# Refining an antibody Fv against a Halosimplex DUF2795 protein

The target is a DUF2795 domain-containing protein from Halosimplex, and the sequence used here may represent one domain of it.

Target sequence: MELELAELGEYLEQFDYPTERDELAAACGGVELRLAEGERNLGDLLAGAHTDRFDSADDAYTAVQNDLPREAVGEPYQSEGEGD

Starting antibody Fv: VH: QVQLKESGPGLVAPSQSLSITCTVSGFSLTSHNVNWVRQPPGKGLEWLGMILNSGSTYYNSALKSRLSISKDNSKSQVFLKMNSLHTDDTARYYCARRSSGKKVYWGQGTTLTVSS VL: DIQMTQSPASLSASVGETVTITCRASGNAYNLVAWYQQKQGKSPQLLVYYTSLLADGVPSRFSGSGSGTQYSLKINSLQPEDFGSYYCQHSFLFYSTFGGGTKLEIK

Predicted complex (target, then binder):
């Protein structure tokens, strides 16, 4: 399945939280996130998170964004990814 | 501890409307979604719809024109309403909440009989 | 909407046998498939979620598998307490669909 980056937030809201990282990564293993430069597997992006669980869809969303190359998100950020 | 309990009219005439209340405890309706499922006697499970923590609702497409789900967060109550009842709507009605995929909390269900 | 076609509708087996119940989705279910057990007069109980993850307290003789449009629940070494009805469920973007169910009877 292909998912646009703009659709990621709503897509992640369908899951129950809190959830373990590896469980959500497994659930998303069939999802390719379409980016400005190609595609990234959503399950792989979630598996790469620095935490072992997500307490909300917003936590999962932030983890995915933190794993993306800056050029893949389509708009330059004025300051480099400050905040966790 | 998480609990859900359905209450409804038990017996309703055809063409009338149904209202079933799911009263929850042990969790907040602002933090969790609630699903409605029914099961006709001797038949399988049928998903009816869901209300999100945000209040957004989603319905089984076959029943959407007759269903309405709402909630009152302060009373810890979720409401299922169904119009234009048929005898085929005779079933046990459940509300349910999932927890992180590892467990689903179900009410005990309440029986609705639609009969003239 | 994705439809879930569950088979068989009923199944008889002896204690100690291995049984498999299948669900076919009308389109790709993306592994978002759960399995439930329901004993007579009781609410359903979750067995498996995300195709292959066991719910809390479920014995390891239960296993789920599948991908694409084909999903299965396997029960190894069937026990007397395993008889009842089984349902698959697909959930995607806030919508959900159950399979028609399988009644498992112990010979």
């Amino acid at each position: 399945m292909e998912l646009e980056l703009a659709e990621l937030g709503e897509y992640l809201e369908q899951f129950d939280y809190p959830t373990e990282r590896d469980e959500l990564a497994a659930a998303c293993g069939g999802v390719e996130l379409r980016l400005a430069e190609g595609e990234r597997n959503l399950g792989d992006l979630l598996a790469g998170a620095h935490t072992d669980r997500f307490d909300s869809a917003d936590d999962a969303y932030t983890a995915v964004q933190n794993d993306l190359p800056r050029e893949a998100v389509g708009e330059p950020y004025q300051s480099e990814g400050e905040g966790d | 501890q998480v609990q859900l309990k359905e209450s409804g009219p038990g017996l309703v005439a055809p063409s009338q409307s149904l209202s079933i209340t799911c009263t929850v405890s042990g969790f907040s309706l602002t933090s969790h979604n609630v699903n409605w499922v029914r099961q006709p006697p001797g038949k399988g499970l049928e998903w009816l719809g869901m209300i999100l923590n945000s209040g957004s609702t989603y319905y089984n497409s076959a029943l959407k024109s007759r269903l309405s789900i709402s909630k009152d967060n302060s009373k810890s109550q979720v409401f299922l309403k169904m119009n234009s009842l048929h005898t085929d709507d005779t079933a046990r009605y459940y509300c349910a909440r999932r927890s992180s995929g590892k467990k689903v909390y179900w009410g005990q269900g309440t029986t609705l009989t639609v009969s003239s | 909407d994705i439809q879930m076609t569950q088979s068989p509708a009923s199944l008889s087996a002896s204690v100690g046998e291995t049984v498999t119940i299948t669900c076919r989705a009308s389109g790709n279910a993306y592994n978002l498939v759960a399995w439930y057990q329901q004993k007579q007069g009781k609410s359903p109980q979750l067995l498996v979620y995300y195709t292959s993850l066991l719910a809390d307290g479920v014995p390891s003789r239960f296993s789920g598998s599948g991908s694409g449009t084909q999903y299965s629940l396997k029960i190894n070494s069937l026990q007397p307490e395993d008889f009842g009805s089984y349902y698959c469920q697909h959930s995607f973007l806030f919508y959900s669909t159950f399979g028609g169910g399988t009644k498992l009877e112990i010979k």

The site on the target takes in M1 on a strand, the helical residues E10, Y11, E13, Q14, E23, A26 and A27, and the loop residues F15, D16, P18, T19, G29 and G30. It thus mixes acidic side chains with aromatic and small nonpolar ones. All structures and binding outcomes described here are computed, not measured.

At the start, the light chain supplies most of the contacts, while heavy-chain CDR-H3 forms salt bridges to target D16 and E23. Numbering is sequential along each chain and follows no antibody convention. Each variant carries one substitution and is compared with the parent, meaning the best design so far.

## The light chain around target E23

With light-chain Y49F, computed binding goes up, and this variant becomes the parent. The original tyrosine, a framework residue just before CDR-L2, lies against target E23 and hydrogen-bonds to it. Phenylalanine keeps the packing but lacks the hydroxyl needed for the bond. A hydrogen bond to a surface carboxylate has to compete with water, so this one may not repay the cost of partly burying its polar groups.

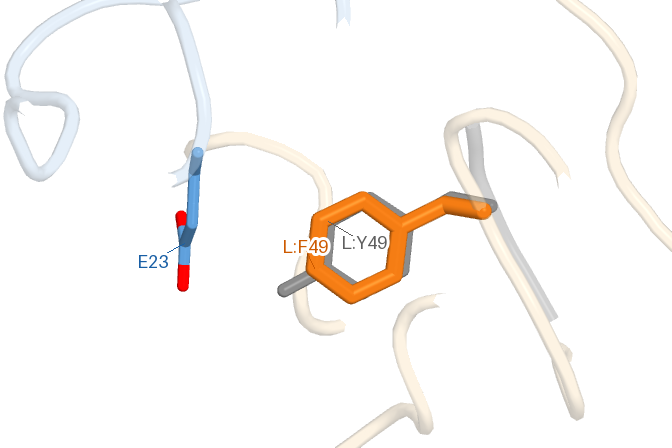
Light-chain Y49F is shown beside target E23, with the old side chain in gray, the new one in orange and the target in blue. Throughout, dashed lines are the polar contacts of just the one model drawn; only those that persist from model to model count as bonds in the text.

Light-chain F49L scores about level with the parent, so phenylalanine stays. Leucine makes no lasting contact with the target, and the salt bridge from heavy-chain K102 to target E23 disappears, while light-chain Y50 gains contact with target A26. The ring appears dispensable, which suggests that the earlier gain comes from removing the hydroxyl.

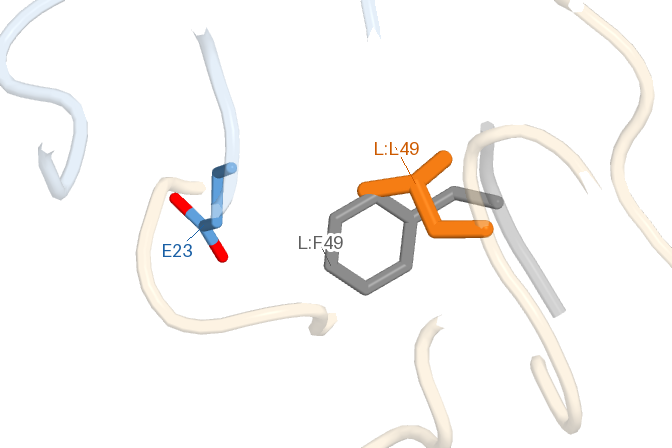
Light-chain F49L is shown next to target E23.

Computed binding goes down with light-chain Y50L, and the parent is kept. In CDR-L2, the tyrosine spans target F15, E23 and A27, whereas leucine reaches only A27. Light-chain L53, F92 and F94 also lose some packing. New hydrogen bonds form, from heavy-chain N33 to the backbone of target E13 and Q14, and from the light-chain F94 backbone to target Q14. They apparently do not make up for the broad surface of the ring.

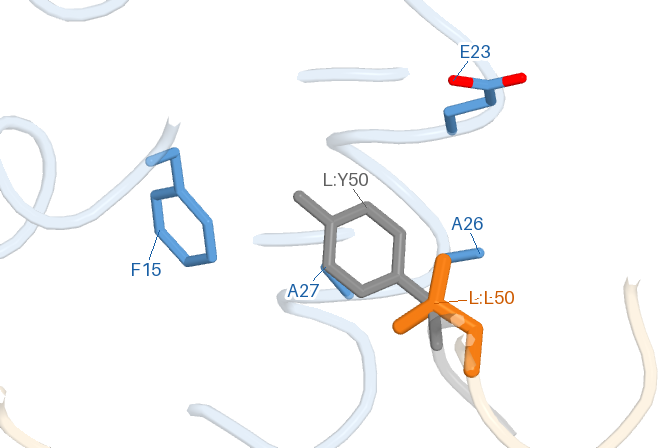
Light-chain Y50L is drawn with target F15, E23, A26 and A27.

## Contacts across the light-chain loops

Light-chain F94T scores far below the parent and is set aside. The CDR-L3 phenylalanine rests against target E13 and Q14, and with threonine the antibody cannot be placed reliably on the target. Glutamate and glutamine have nonpolar stems beneath their polar tips. A ring can cover those stems, while the short, branched threonine probably cannot.

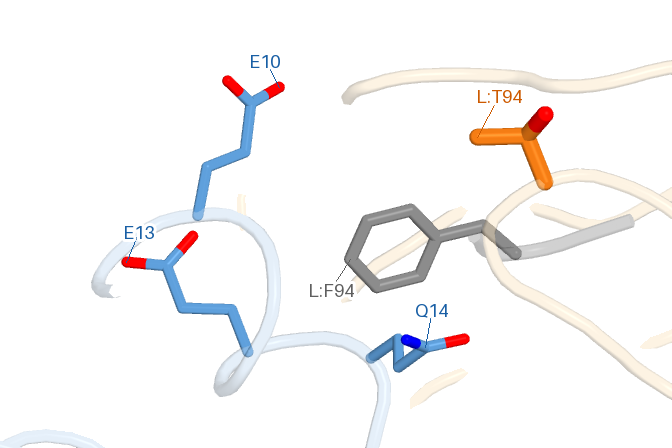
Light-chain F94T appears with target E10, E13 and Q14.

Light-chain L53R sends computed binding sharply down, so leucine remains. This CDR-L2 residue sits against target E23, where arginine might seem a natural partner, yet the variant yields no trustworthy bound arrangement. The position may need compact nonpolar packing that a long, charged side chain cannot provide. A nearby opposite charge does not guarantee a useful salt bridge.

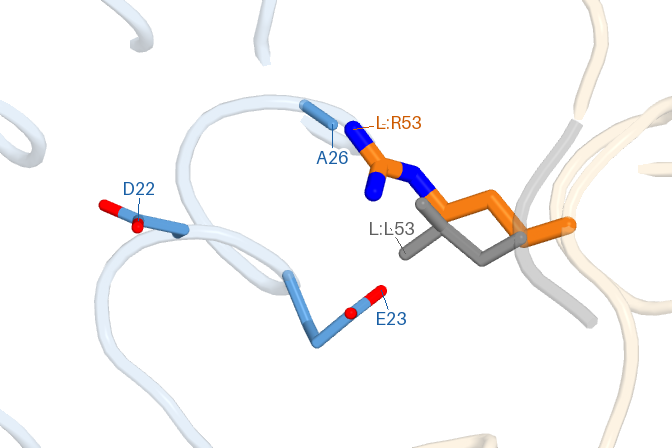
Light-chain L53R is shown with target D22, E23 and A26.

The light-chain L32V variant scores far below the parent and is dropped. Leucine in CDR-L1 presses against target A27, which the shorter valine only grazes. Light-chain F92 also loses its contact with target Y11, although light-chain F94 picks up target E10. Both leucine and valine are hydrophobic, so reach and shape are the likely issue.

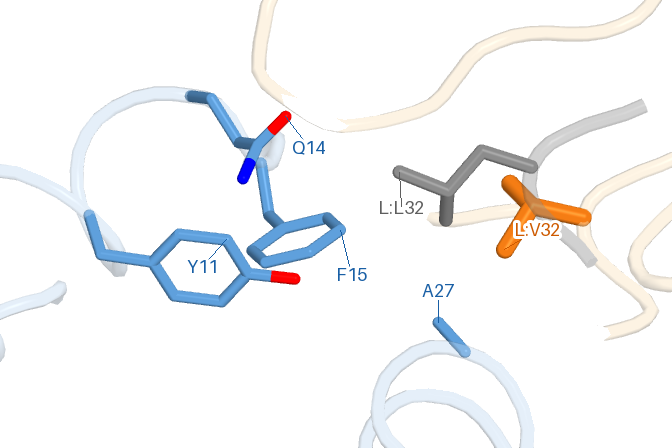
Light-chain L32V is drawn among target Y11, Q14, F15 and A27.

## CDR-H3 and the acidic residues

Heavy-chain R98N leaves computed binding essentially unchanged, and arginine is retained. Its salt bridge to target D16 gives way to a glancing contact from asparagine. The charge pair seems to add little overall, as is common when water can solvate both partners.

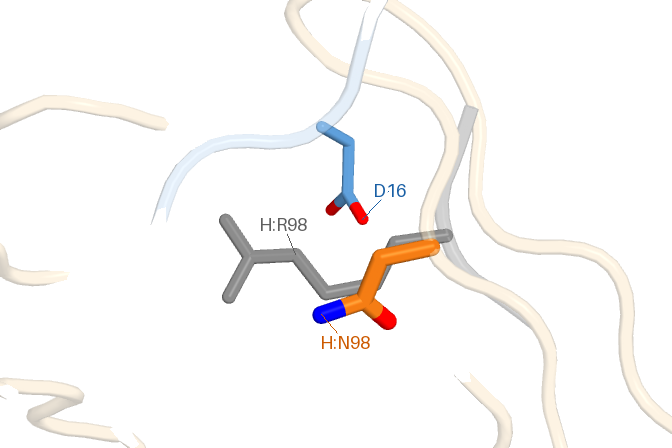
Heavy-chain R98N is shown beside target D16.

Heavy-chain G101T scores below the parent and is not carried forward. Glycine hardly meets target D16, while threonine adds a hydrogen bond to target E23, so the contacts do not explain the decline. One possibility is that the loop benefits from glycine's backbone freedom.

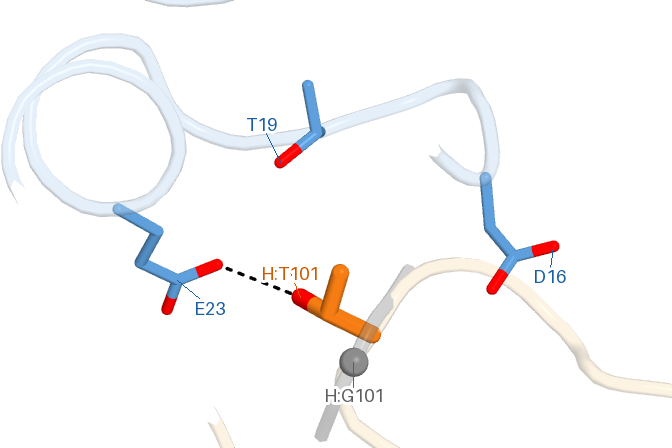
Heavy-chain G101T appears with target D16, T19 and E23.

With heavy-chain K102Q, computed binding holds steady, and the parent stands. In the parent, lysine forms salt bridges with target E20 and E23 and lies along E23. Glutamine preserves that packing and hydrogen-bonds to E23, suggesting that a positive charge is optional here.

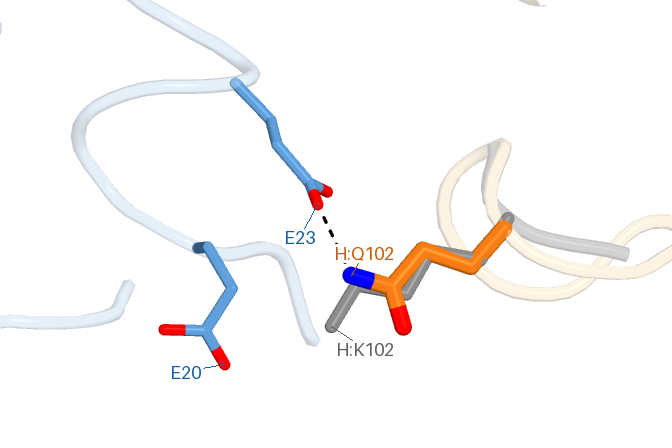
Heavy-chain K102Q is drawn with target E20 and E23.

## The surface formed by target M1, Y11 and F15

Computed binding goes down steeply with light-chain L93H, which is discarded. The CDR-L3 leucine leans on target Y11, and its backbone hydrogen-bonds to target Q14. Histidine touches target M1 and Y11 but loses that bond. Light-chain Y50 also parts from target F15, and light-chain F92 from target Y11. The more polar, flat side chain may shift the loop enough to disturb packing elsewhere.

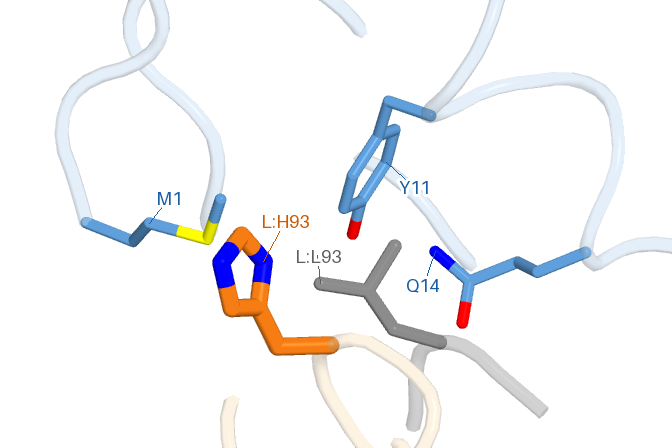
Light-chain L93H is shown with target M1, Y11 and Q14.

Light-chain F92L scores above the parent and replaces it. Both side chains contact target M1 and Y11 from CDR-L3, so the identity of the partners does not account for the gain. Leucine is smaller and more flexible while still nonpolar, and it may fit the same surface with less strain.

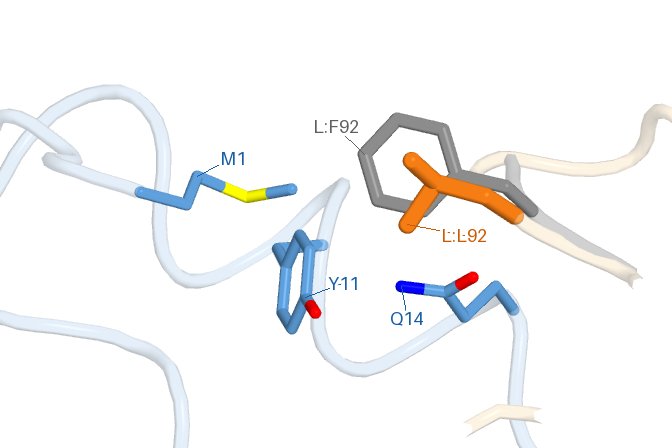
Light-chain F92L is drawn beside target M1, Y11 and Q14.

For light-chain Y50M, computed binding goes far down, and tyrosine is kept. The parent's ring covers target F15, E23 and A27, while the methionine variant has no dependable modelled position on the target. Together with the leucine result, this suggests that hydrophobicity alone is insufficient and that tyrosine's broad, rigid shape matters. Neither variant separates the role of the ring from that of its hydroxyl.

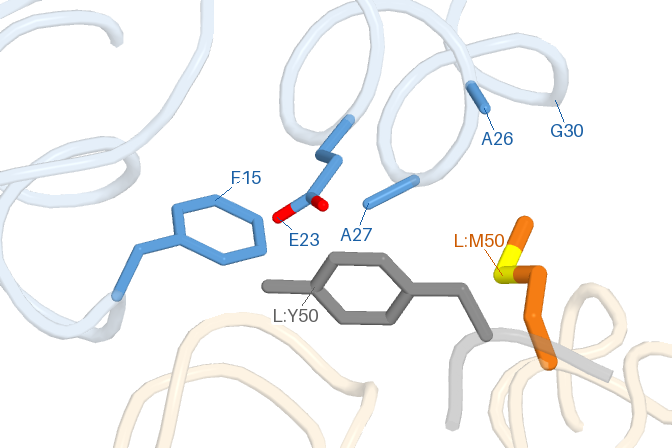
Light-chain Y50M appears with target F15, E23, A26, A27 and G30.

Light-chain Y30V moves computed binding up and gives the new parent. Valine in CDR-L1 maintains the contact that tyrosine makes with target M1. Elsewhere, light-chain L53 gains target A26, light-chain L92 leaves target M1, and heavy-chain K102 stops packing against target E23 while keeping its salt bridge. The smaller residue may let the antibody settle differently across the site.

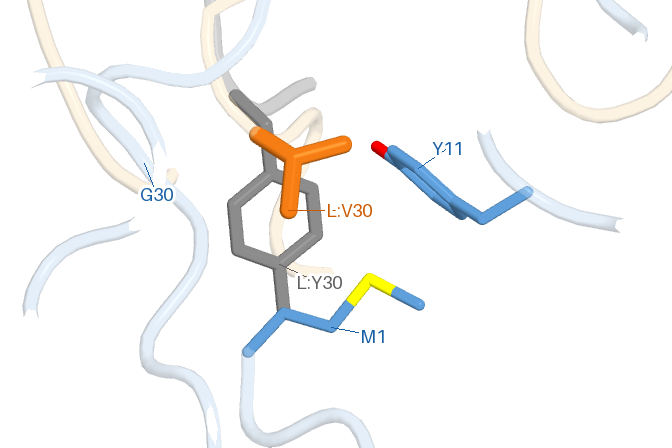
Light-chain Y30V is shown with target M1, Y11 and G30.

The light-chain L92N variant scores far below the parent, so leucine stays. Leucine lies against target Y11, and with asparagine the predicted complex becomes uncertain. The two residues are similar in size, which points to polarity as the cause: an amide is probably a poor replacement for the nonpolar surface that either leucine or phenylalanine offers.

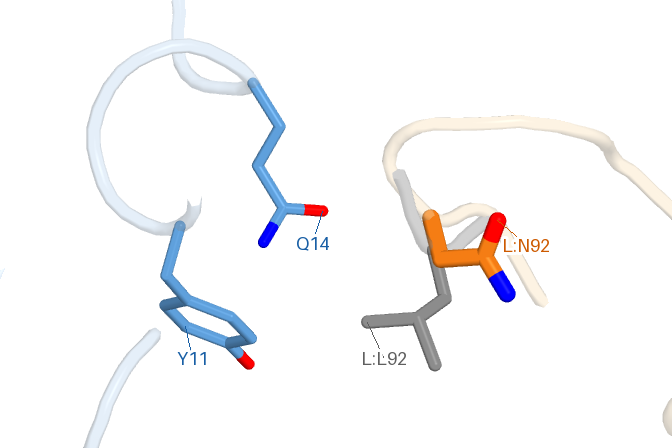
Light-chain L92N is superimposed on the parent's pose, with target Y11 and Q14 drawn.

## The heavy chain at target E23

Heavy-chain K102S scores about the same as the parent, which keeps its lysine. Serine gives up the salt bridge and scarcely reaches target E23. As with glutamine, losing the charge has little effect, and even a long side chain now appears unnecessary.

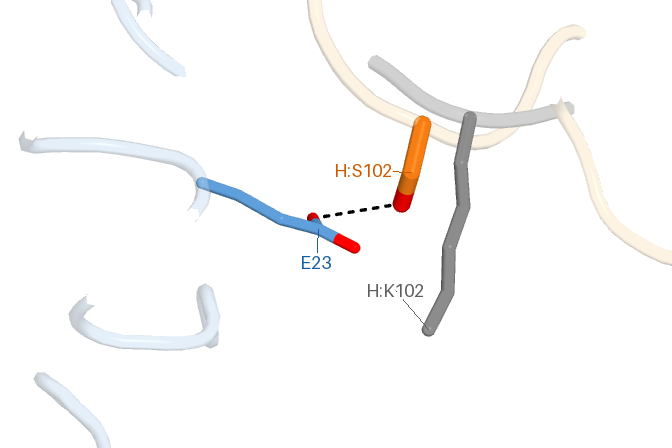
Heavy-chain K102S is shown next to target E23.

## The interface as a whole

The best design carries light-chain Y30V/Y49F/F92L with an unchanged heavy chain. Its computed binding is far above that of the starting Fv, and its interface is predicted with confidence.

Final antibody Fv: VH: QVQLKESGPGLVAPSQSLSITCTVSGFSLTSHNVNWVRQPPGKGLEWLGMILNSGSTYYNSALKSRLSISKDNSKSQVFLKMNSLHTDDTARYYCARRSSGKKVYWGQGTTLTVSS VL: DIQMTQSPASLSASVGETVTITCRASGNAVNLVAWYQQKQGKSPQLLVFYTSLLADGVPSRFSGSGSGTQYSLKINSLQPEDFGSYYCQHSLLFYSTFGGGTKLEIK

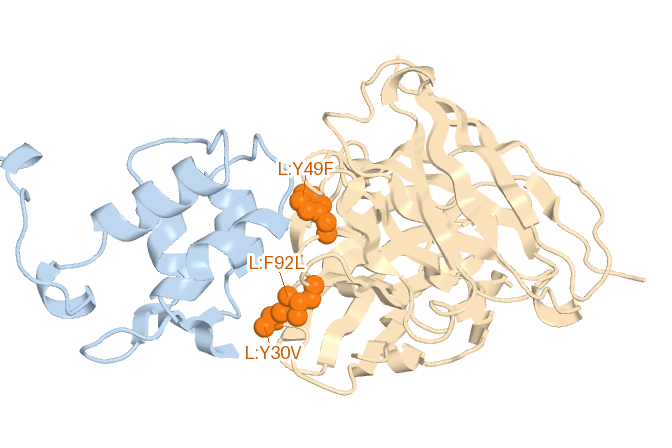
The final complex shows the target in pale blue and the antibody in pale orange, with side chains that differ from the start as orange spheres.

For this target, the predictions favor closely fitted light-chain packing. Among the residues tried, light-chain Y50 is preferred over target F15, E23, A26 and A27, and light-chain F94 over target E13 and Q14, both offering aromatic rings. Leucines supply much of the rest: light-chain L32 meets target F15 and A27, light-chain L53 meets target E23 and A26, and light-chain L92 and L93 meet target Y11, with the L93 backbone bonded to target Q14. Compact valine suits light-chain position 30 beside target M1, and light-chain position 49 does best with a nonpolar residue lacking a hydroxyl.

The heavy-chain salt bridges from R98 and K102 each appear replaceable, although their joint removal is untested, and glycine is favored over threonine at heavy-chain position 101. The predictions argue against replacing the rings at light-chain positions 50 and 94, shortening light-chain L32, or putting polar or charged groups at light-chain positions 53, 92 and 93. Acidic as the site is, they favor well-shaped nonpolar contact over additional charges or hydrogen bonds.